Client: A methionine in a helix near the start of the chain marks the site on my target, the multifunctional methyltransferase subunit TRM112-like protein.

The target sequence is: MKLLTHNMLTSNIIKGVTKGFPLKIVAKKVEVKEVDYNAAFIIKTLSRVDWPALHQAAIEVGHGEELPDELGEDFKENDTLLKKIHNALLQVEVIDGDLVCPESGRTFPISNGIPNMLLLEHEVGN

My starting nanobody, numbered sequentially rather than by an antibody scheme, is: QVQLQESGGGLVQAGGSLRLSCAASGNILGFRNLGWYRQAPGKEREFVAAIFGDFVEQYADSVKGRFTISRDNAKNTVYLQMNSLKPEDTAVYYCASQNAGYWGQGTQVTVSS

Computed backbone of the complex, before any changes:
Amino acid sequence: MKLLTHNMLTSNIIKGVTKGFPLKIVAKKVEVKEVDYNAAFIIKTLSRVDWPALHQAAIEVGHGEELPDELGEDFKENDTLLKKIHNALLQVEVIDGDLVCPESGRTFPISNGIPNMLLLEHEVGN
Amino acid sequence: QVQLQESGGGLVQAGGSLRLSCAASGNILGFRNLGWYRQAPGKEREFVAAIFGDFVEQYADSVKGRFTISRDNAKNTVYLQMNSLKPEDTAVYYCASQNAGYWGQGTQVTVSS
Repeated sequence: MKLLTHNMLTSNIIKGVTKGFPLKIVAKKVEVKEVDYNAAFIIKTLSRVDWPALHQAAIEVGHGEELPDELGEDFKENDTLLKKIHNALLQVEVIDGDLVCPESGRTFPISNGIPNMLLLEHEVGN
Repeated sequence: QVQLQESGGGLVQAGGSLRLSCAASGNILGFRNLGWYRQAPGKEREFVAAIFGDFVEQYADSVKGRFTISRDNAKNTVYLQMNSLKPEDTAVYYCASQNAGYWGQGTQVTVSS
């Protein structure tokens, strides 16, 4: 699971859940996989990303140490920062672990880098 | 309520191509994250590809570079373009909503050598 993917996941479809974002990450295996760098893609993608959730996810998987708490508006001119964001967003992958709903505690497995967010019919509501 | 309908399956020769479609209807809240899974007889259902939000794509290693997932939000439809098909790609292909827990009925893909 890429951390960009994690930023798109919620558990709000669970019956009675309204605060199912971000999901907690319990990483068992994390790898860094090469992805071609594209600064324009990173800049565009960051406008669609919740930065606090990305920063917290990077910390939870041991790759948050070089990310700032807040993303300043001048980040587009900081090539060193953009490369760190590229690594965290696209190259860090959770291979095995769990995602946890922060409200209900419902767990979802990550296996071979793939999150399984599937629920039983009686678990879905609202 | 969400309904998913797969189409575009069939018989194809090895090295051939197919395009699967997954049309979604009903409550669209569950269509943000759509994926394709496949199941061969006597095997567990395995992940193939997913699209998260409008643009984040993920692939199983076995299909990477051969398969492409895409979506048309105007039609509430997700596509799986399958190129360079192999006999081991033979399975029933299911569309699924990751966030809503809904599955389609499946479409058969058979790749002959």

How do they meet?

Consultant: Every structure and binding outcome here is computed, and none is measured. That methionine, M8, lies in a helical patch with target L4, T5, T45 and R48, covered by the binder's CDR2. Along a target loop, binder F47 and Q58 meet I114, Q98 meets M117, and A96 and W103 meet L118.

Client: What would you expect F31->I/N99->G to do to binding strength in the first round?

Consultant: Probably strengthen it, so this becomes the parent, the best design so far, on which new replacements are made. In CDR3, N99 only grazes the target, whereas G99 forms a backbone-to-backbone hydrogen bond with target M117. CDR1 position 31 has no steady contact before or after, but nearby L29 gains packing against target N12 and I13, while binder F55 loses target T45. This round alone cannot credit either replacement.

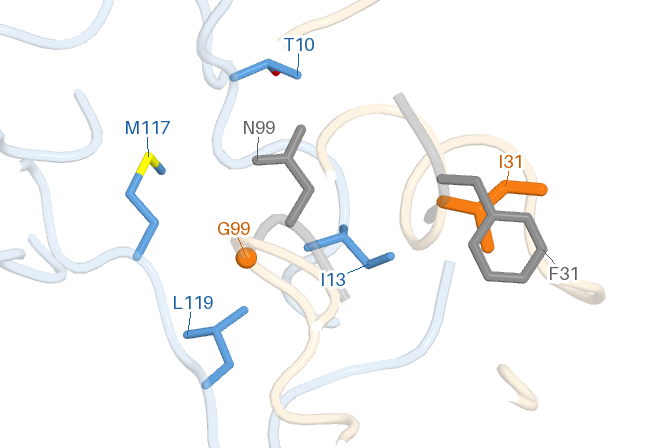
N99->G/F31->I near target T10, I13, M117 and L119, with old side chains gray, new ones orange and target residues blue. In every panel, a dashed line is a polar contact in that particular model; the text counts only contacts that most of the models share.

Client: Does F52->I leave binding intact?

Consultant: Yes, predicted binding is essentially untouched, and the parent stays. In CDR2, F52 rests against target T5, M8 and L9. Isoleucine loses T5 but keeps the other two, suggesting that a smaller hydrophobic side chain can cover this greasy patch adequately.

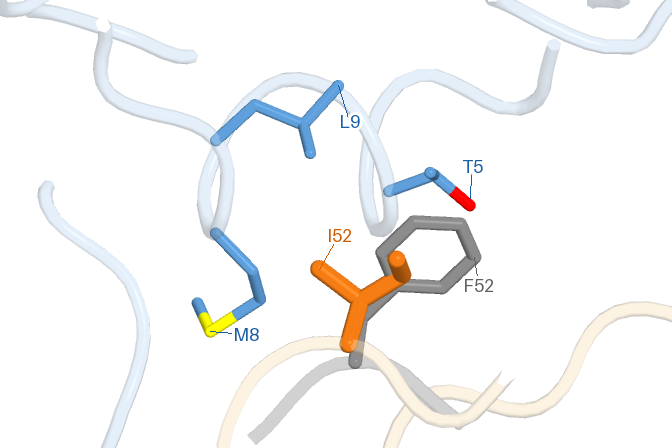
F52->I beside target T5, M8 and L9.

Client: Characterise the effect of F52->Q on binding.

Consultant: Very unfavourable: predicted binding suffers greatly. Where phenylalanine covers target T5, M8 and L9, glutamine leaves the binder without a reliable placement. A polar amide is presumably a poor partner for methionine and leucine, so F52 stays.

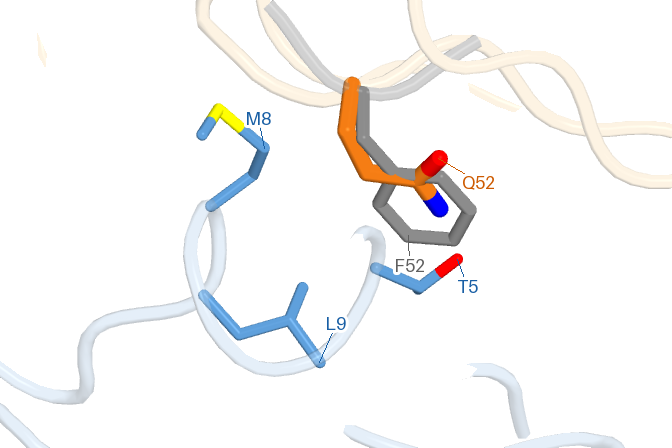
F52->Q beside target T5, M8 and L9.

Client: Does the nanobody bind better with G99->N?

Consultant: No, it is predicted to bind about the same, and the parent keeps glycine. The restored asparagine trades the backbone bond with target M117 for a hydrogen bond to the backbone of target T10. This variant differs from the start only by F31->I, so that replacement may underlie the earlier gain, though no direct contact explains how.

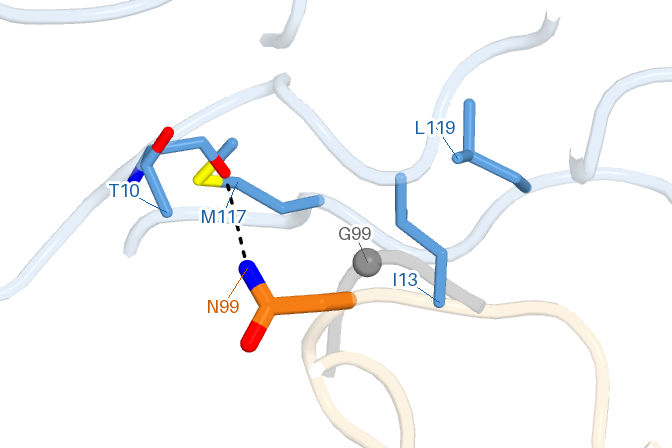
G99->N among target T10, I13, M117 and L119.

Client: Does N33->S undermine what the parent already does well?

Consultant: Yes, it undermines predicted binding and is dropped. N33 in CDR1 only brushes target M8 and L9, yet the serine variant has no dependable bound arrangement. Perhaps asparagine's longer reach supports the loop, but such light contacts do not settle it.

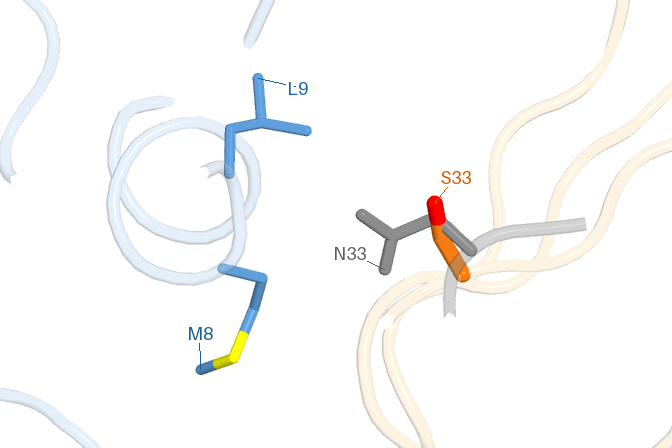
N33->S next to target M8 and L9.

Client: Is G30->I/F52->T/D54->Q/A100->L harmful or helpful?

Consultant: Very harmful, by the prediction, and the parent stands. The variant cannot be placed with confidence. It gives up the ring covering target T5, M8 and L9 and the charge behind D54's salt bridge to target R48, while adding bulk at binder positions 30 and 100, which skim target I13. Any of these could contribute.

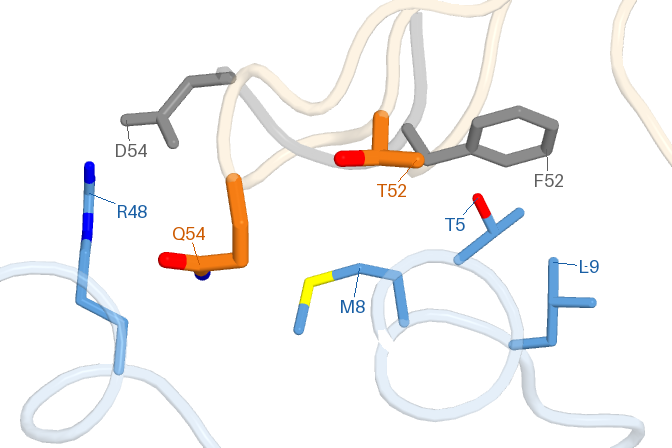
F52->T/D54->Q, with the variant laid onto the parent's pose, near target T5, M8, L9 and R48.

Client: What would you expect F55->L/A100->V to do to binding strength, if anything?

Consultant: Probably nothing, so neither is kept. In CDR2, leucine retains F55's packing against target M8 and R48 but loses L4, and binder V56 slips off M8. In CDR3, valine makes only glancing contact, as alanine does. The ring at 55 seems dispensable, at least in this pairing.

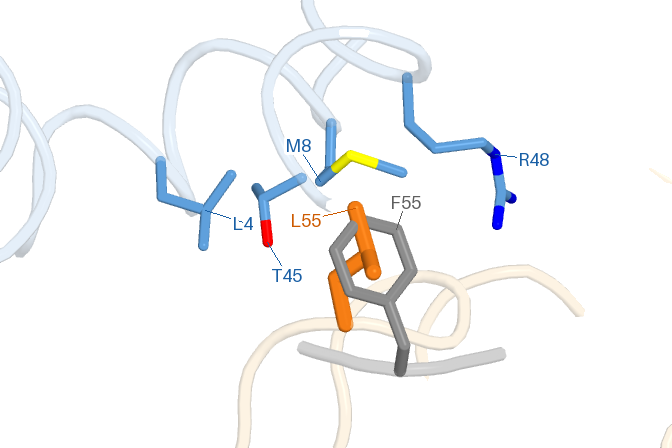
F55->L among target L4, M8, T45 and R48.

Client: Does N27->R/N33->M/Q58->Y/A100->Y leave binding intact?

Consultant: No, it severely impairs predicted binding and is discarded. In the parent, N27 lies against target I13 and hydrogen-bonds to the backbone of N126, while binder Q58 bonds to the backbone of target G113. All four new side chains are larger and may disturb that fit, but no trustworthy pose emerges to show which matters.

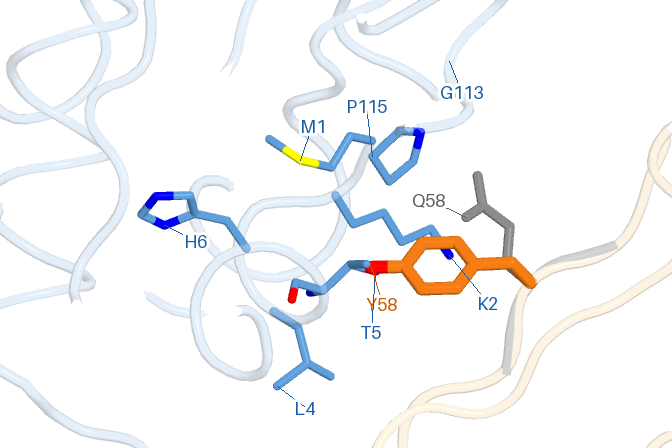
Q58->Y, with the variant laid onto the parent's pose, near target L4, T5, G113 and P115.

Client: How would you characterise N27->H/A100->Q?

Consultant: Unfavourable: modelled binding suffers, so the parent remains. Histidine loses N27's hold on target I13 and N126, and binder L29 comes away from target N12 and I13. Binder Q100 now leans on I13, and Q98 bonds to the backbone of target M117, but these CDR3 gains apparently fail to repay the CDR1 losses.

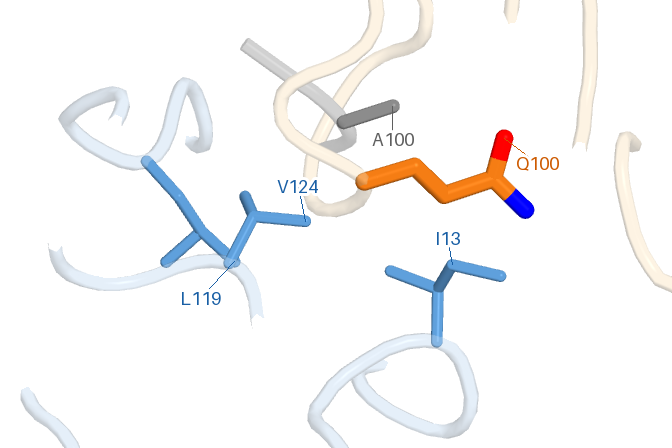
A100->Q near target I13, L119 and V124.

Client: Is binding better with N27->Y/L29->I/R32->E/G99->Y?

Consultant: No, it is predicted to be far worse, and nothing carries forward. The set alters CDR1 residues resting on target I13, reverses a charge near target M8 and T10, and puts a large ring where glycine approaches target M117. Crowding is plausible, but the variant's placement is too uncertain to assign a cause.

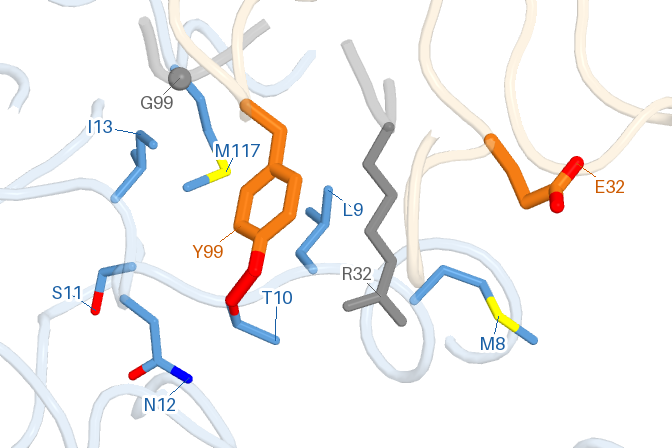
G99->Y/R32->E near target M8, T10, I13 and M117.

Client: Does D54->G undermine the parent?

Consultant: No, it builds on it in the prediction and becomes the new parent. D54 in CDR2 forms a salt bridge with target R48, whereas glycine has no lasting contact, so the contacts do not explain the gain. Exposed salt bridges often contribute little, and glycine may let the loop turn more comfortably.

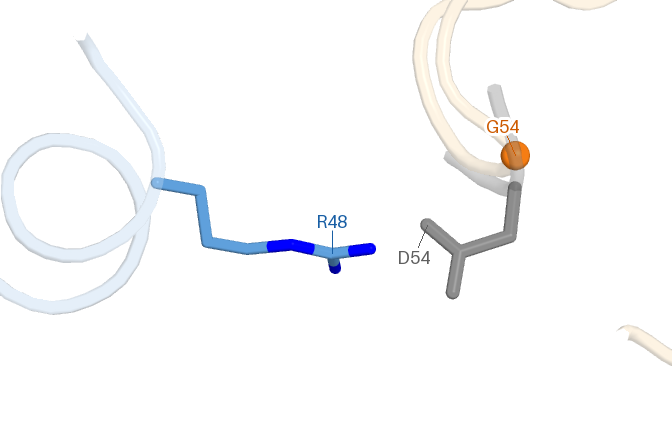
D54->G beside target R48.

Client: Is F52->Y harmful or helpful?

Consultant: Helpful, apparently: predicted binding improves, and Y52 joins the parent. Tyrosine covers target T5, M8 and L9 just as phenylalanine does. Unlike glutamine, it adds polarity while preserving a broad hydrophobic face, which may be why it fits, although no new contact accounts for its advantage.

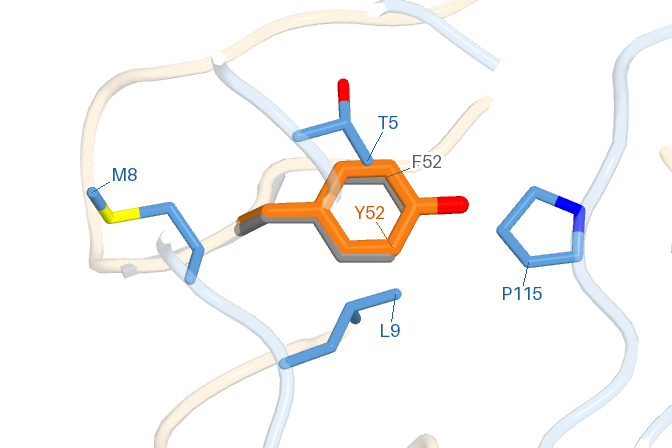
F52->Y among target T5, M8, L9 and P115.

Client: What should I expect from I28->S/G30->A/R32->K/Q98->L?

Consultant: Probably stronger binding, and all four enter the parent. In CDR1, K32 keeps arginine's hydrogen bond to the backbone of target M8 and also packs against that residue. Binder Y102 gains packing on target V124. Binder position 28 still has no steady contact, while A30 and L98 merely graze target I13 and L118, respectively. The added packing may help, but no replacement is isolated.

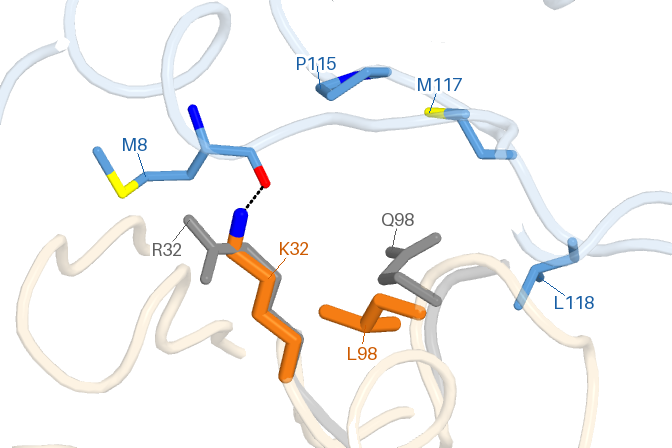
Q98->L/R32->K near target M8, P115, M117 and L118.

Client: Does N27->T/G53->E/L98->T/Y102->F leave binding intact?

Consultant: No, it impairs computed binding and is set aside. Binder E53 gains packing on target M8 and a bond from its backbone to R48, F102 reaches target E121 as well as V124, and G101 bonds to the backbone of target L119. However, binder K32 loses its packing on M8, and T27 lacks a steady contact. Extra contacts evidently need not mean a better fit.

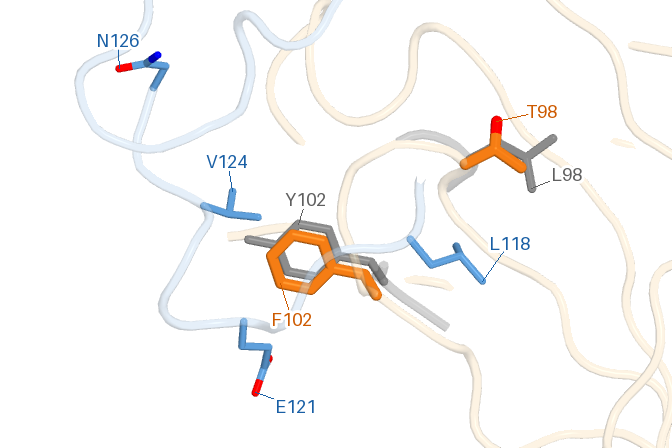
Y102->F/L98->T near target L118, E121, V124 and N126.

Client: Characterise the effect of L98->P.

Consultant: Unfavourable: binding is expected to suffer, so L98 stays. Both side chains only brush target L118. Elsewhere, binder V56 loses target M8, while L29, Q58 and A100 gain packing on target T10, I114 and I13, respectively. The contacts give no clear cause, though proline may constrain the CDR3 backbone awkwardly.

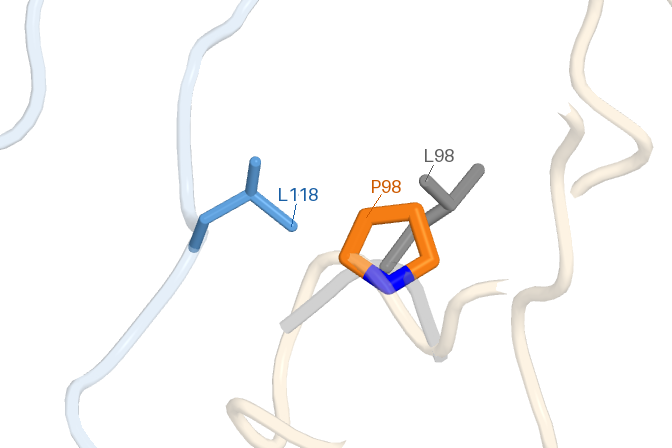
L98->P beside target L118.

Client: Does the nanobody bind better with L29->D/S97->K/G101->H/Y102->M?

Consultant: No, far worse in the prediction, and the parent holds. Binder position 29 lets go of target N12 and I13, position 102 leaves target V124, and K32 and N33 lose their hydrogen bonds to the backbone of target M8. New contacts, including binder H101 against target L120, apparently cannot compensate. Aspartate may suit the I13 surface poorly, but the blame cannot be divided.

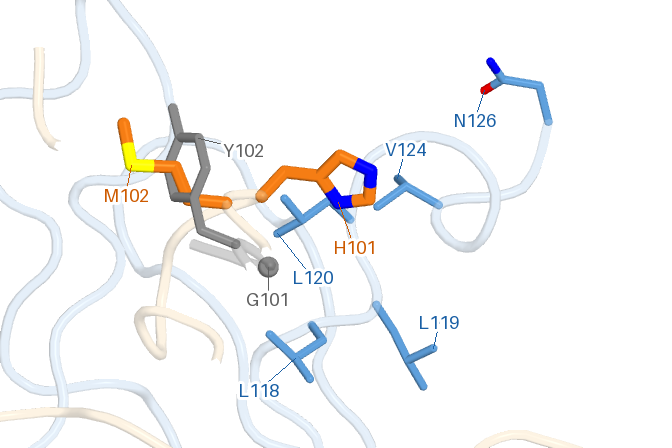
G101->H/Y102->M near target L118, L119, L120 and V124.

Client: Does N27->D/G99->R undermine what the parent does well?

Consultant: Yes, it badly undermines predicted binding and is not adopted. Both positions touch the target only lightly, in the current parent and the variant alike. The packing losses lie elsewhere: binder K32 against target M8, and Y102 against target V124. The new charges or arginine's bulk may shift the loops.

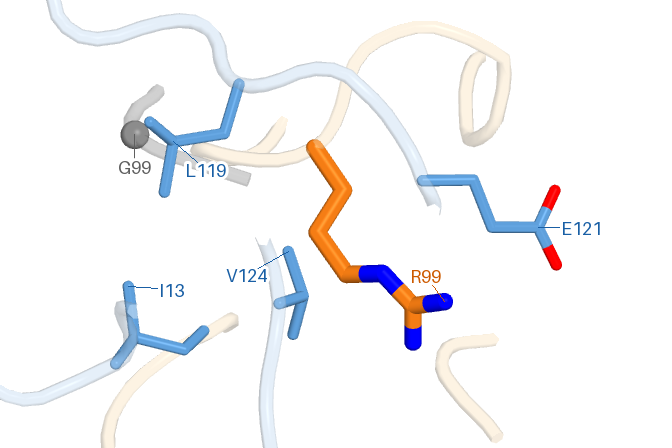
G99->R, with the parent laid onto the new pose, near target I13, L119, E121 and V124.

Client: Is L29->T harmful or helpful?

Consultant: Neither, going by the prediction, so L29 stays. Leucine packs against target N12 and I13, whereas the shorter threonine only skims them and T10. Binder A100 now settles against I13, which may make up the difference.

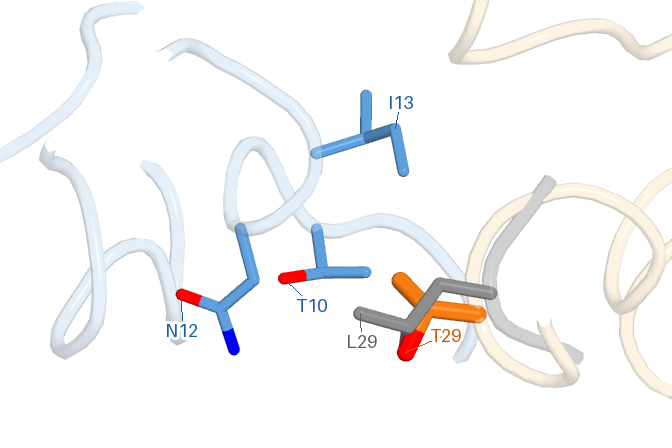
L29->T beside target T10, N12 and I13.

Client: Which design comes out best overall?

Consultant: The parent from round thirteen, predicted to bind far better than the start, with a confidently modelled interface. It carries I28->S/G30->A/F31->I/R32->K/F52->Y/D54->G/Q98->L/N99->G.

Its sequence is: QVQLQESGGGLVQAGGSLRLSCAASGNSLAIKNLGWYRQAPGKEREFVAAIYGGFVEQYADSVKGRFTISRDNAKNTVYLQMNSLKPEDTAVYYCASLGAGYWGQGTQVTVSS

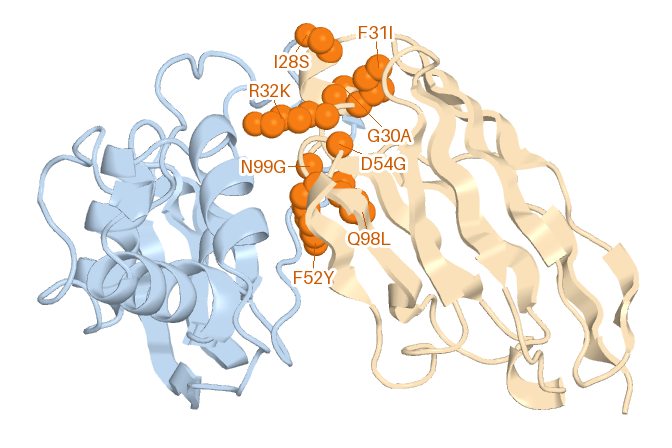
The whole final complex, with the target pale blue, the binder pale orange and side chains that differ from the start as orange spheres.

Client: So what does this target want from a binder?

Consultant: The predictions favour surrounding target M8. Binder position 52 needs a hydrophobic face for that patch, with tyrosine the best tried and phenylalanine or isoleucine serviceable. Hydrophobic F55 and V56 extend the cover, K32 and N33 hydrogen-bond to M8's backbone, and glycine is preferred to aspartate at 54. Around that centre, binder L29 meets target N12 and I13, though threonine is tolerated, and Q58 bonds to the backbone of target G113. The binder's aromatic F47, Y102 and W103 rest on target I114, V124 and L118, respectively.

The clearest things to avoid in the binder are glutamine at 52, serine at 33 and proline at 98. Large side chains at 99 and replacements of N27 also accompany poorer predictions, though only alongside other changes, so the cautious choice is glycine or asparagine at 99 and asparagine at 27.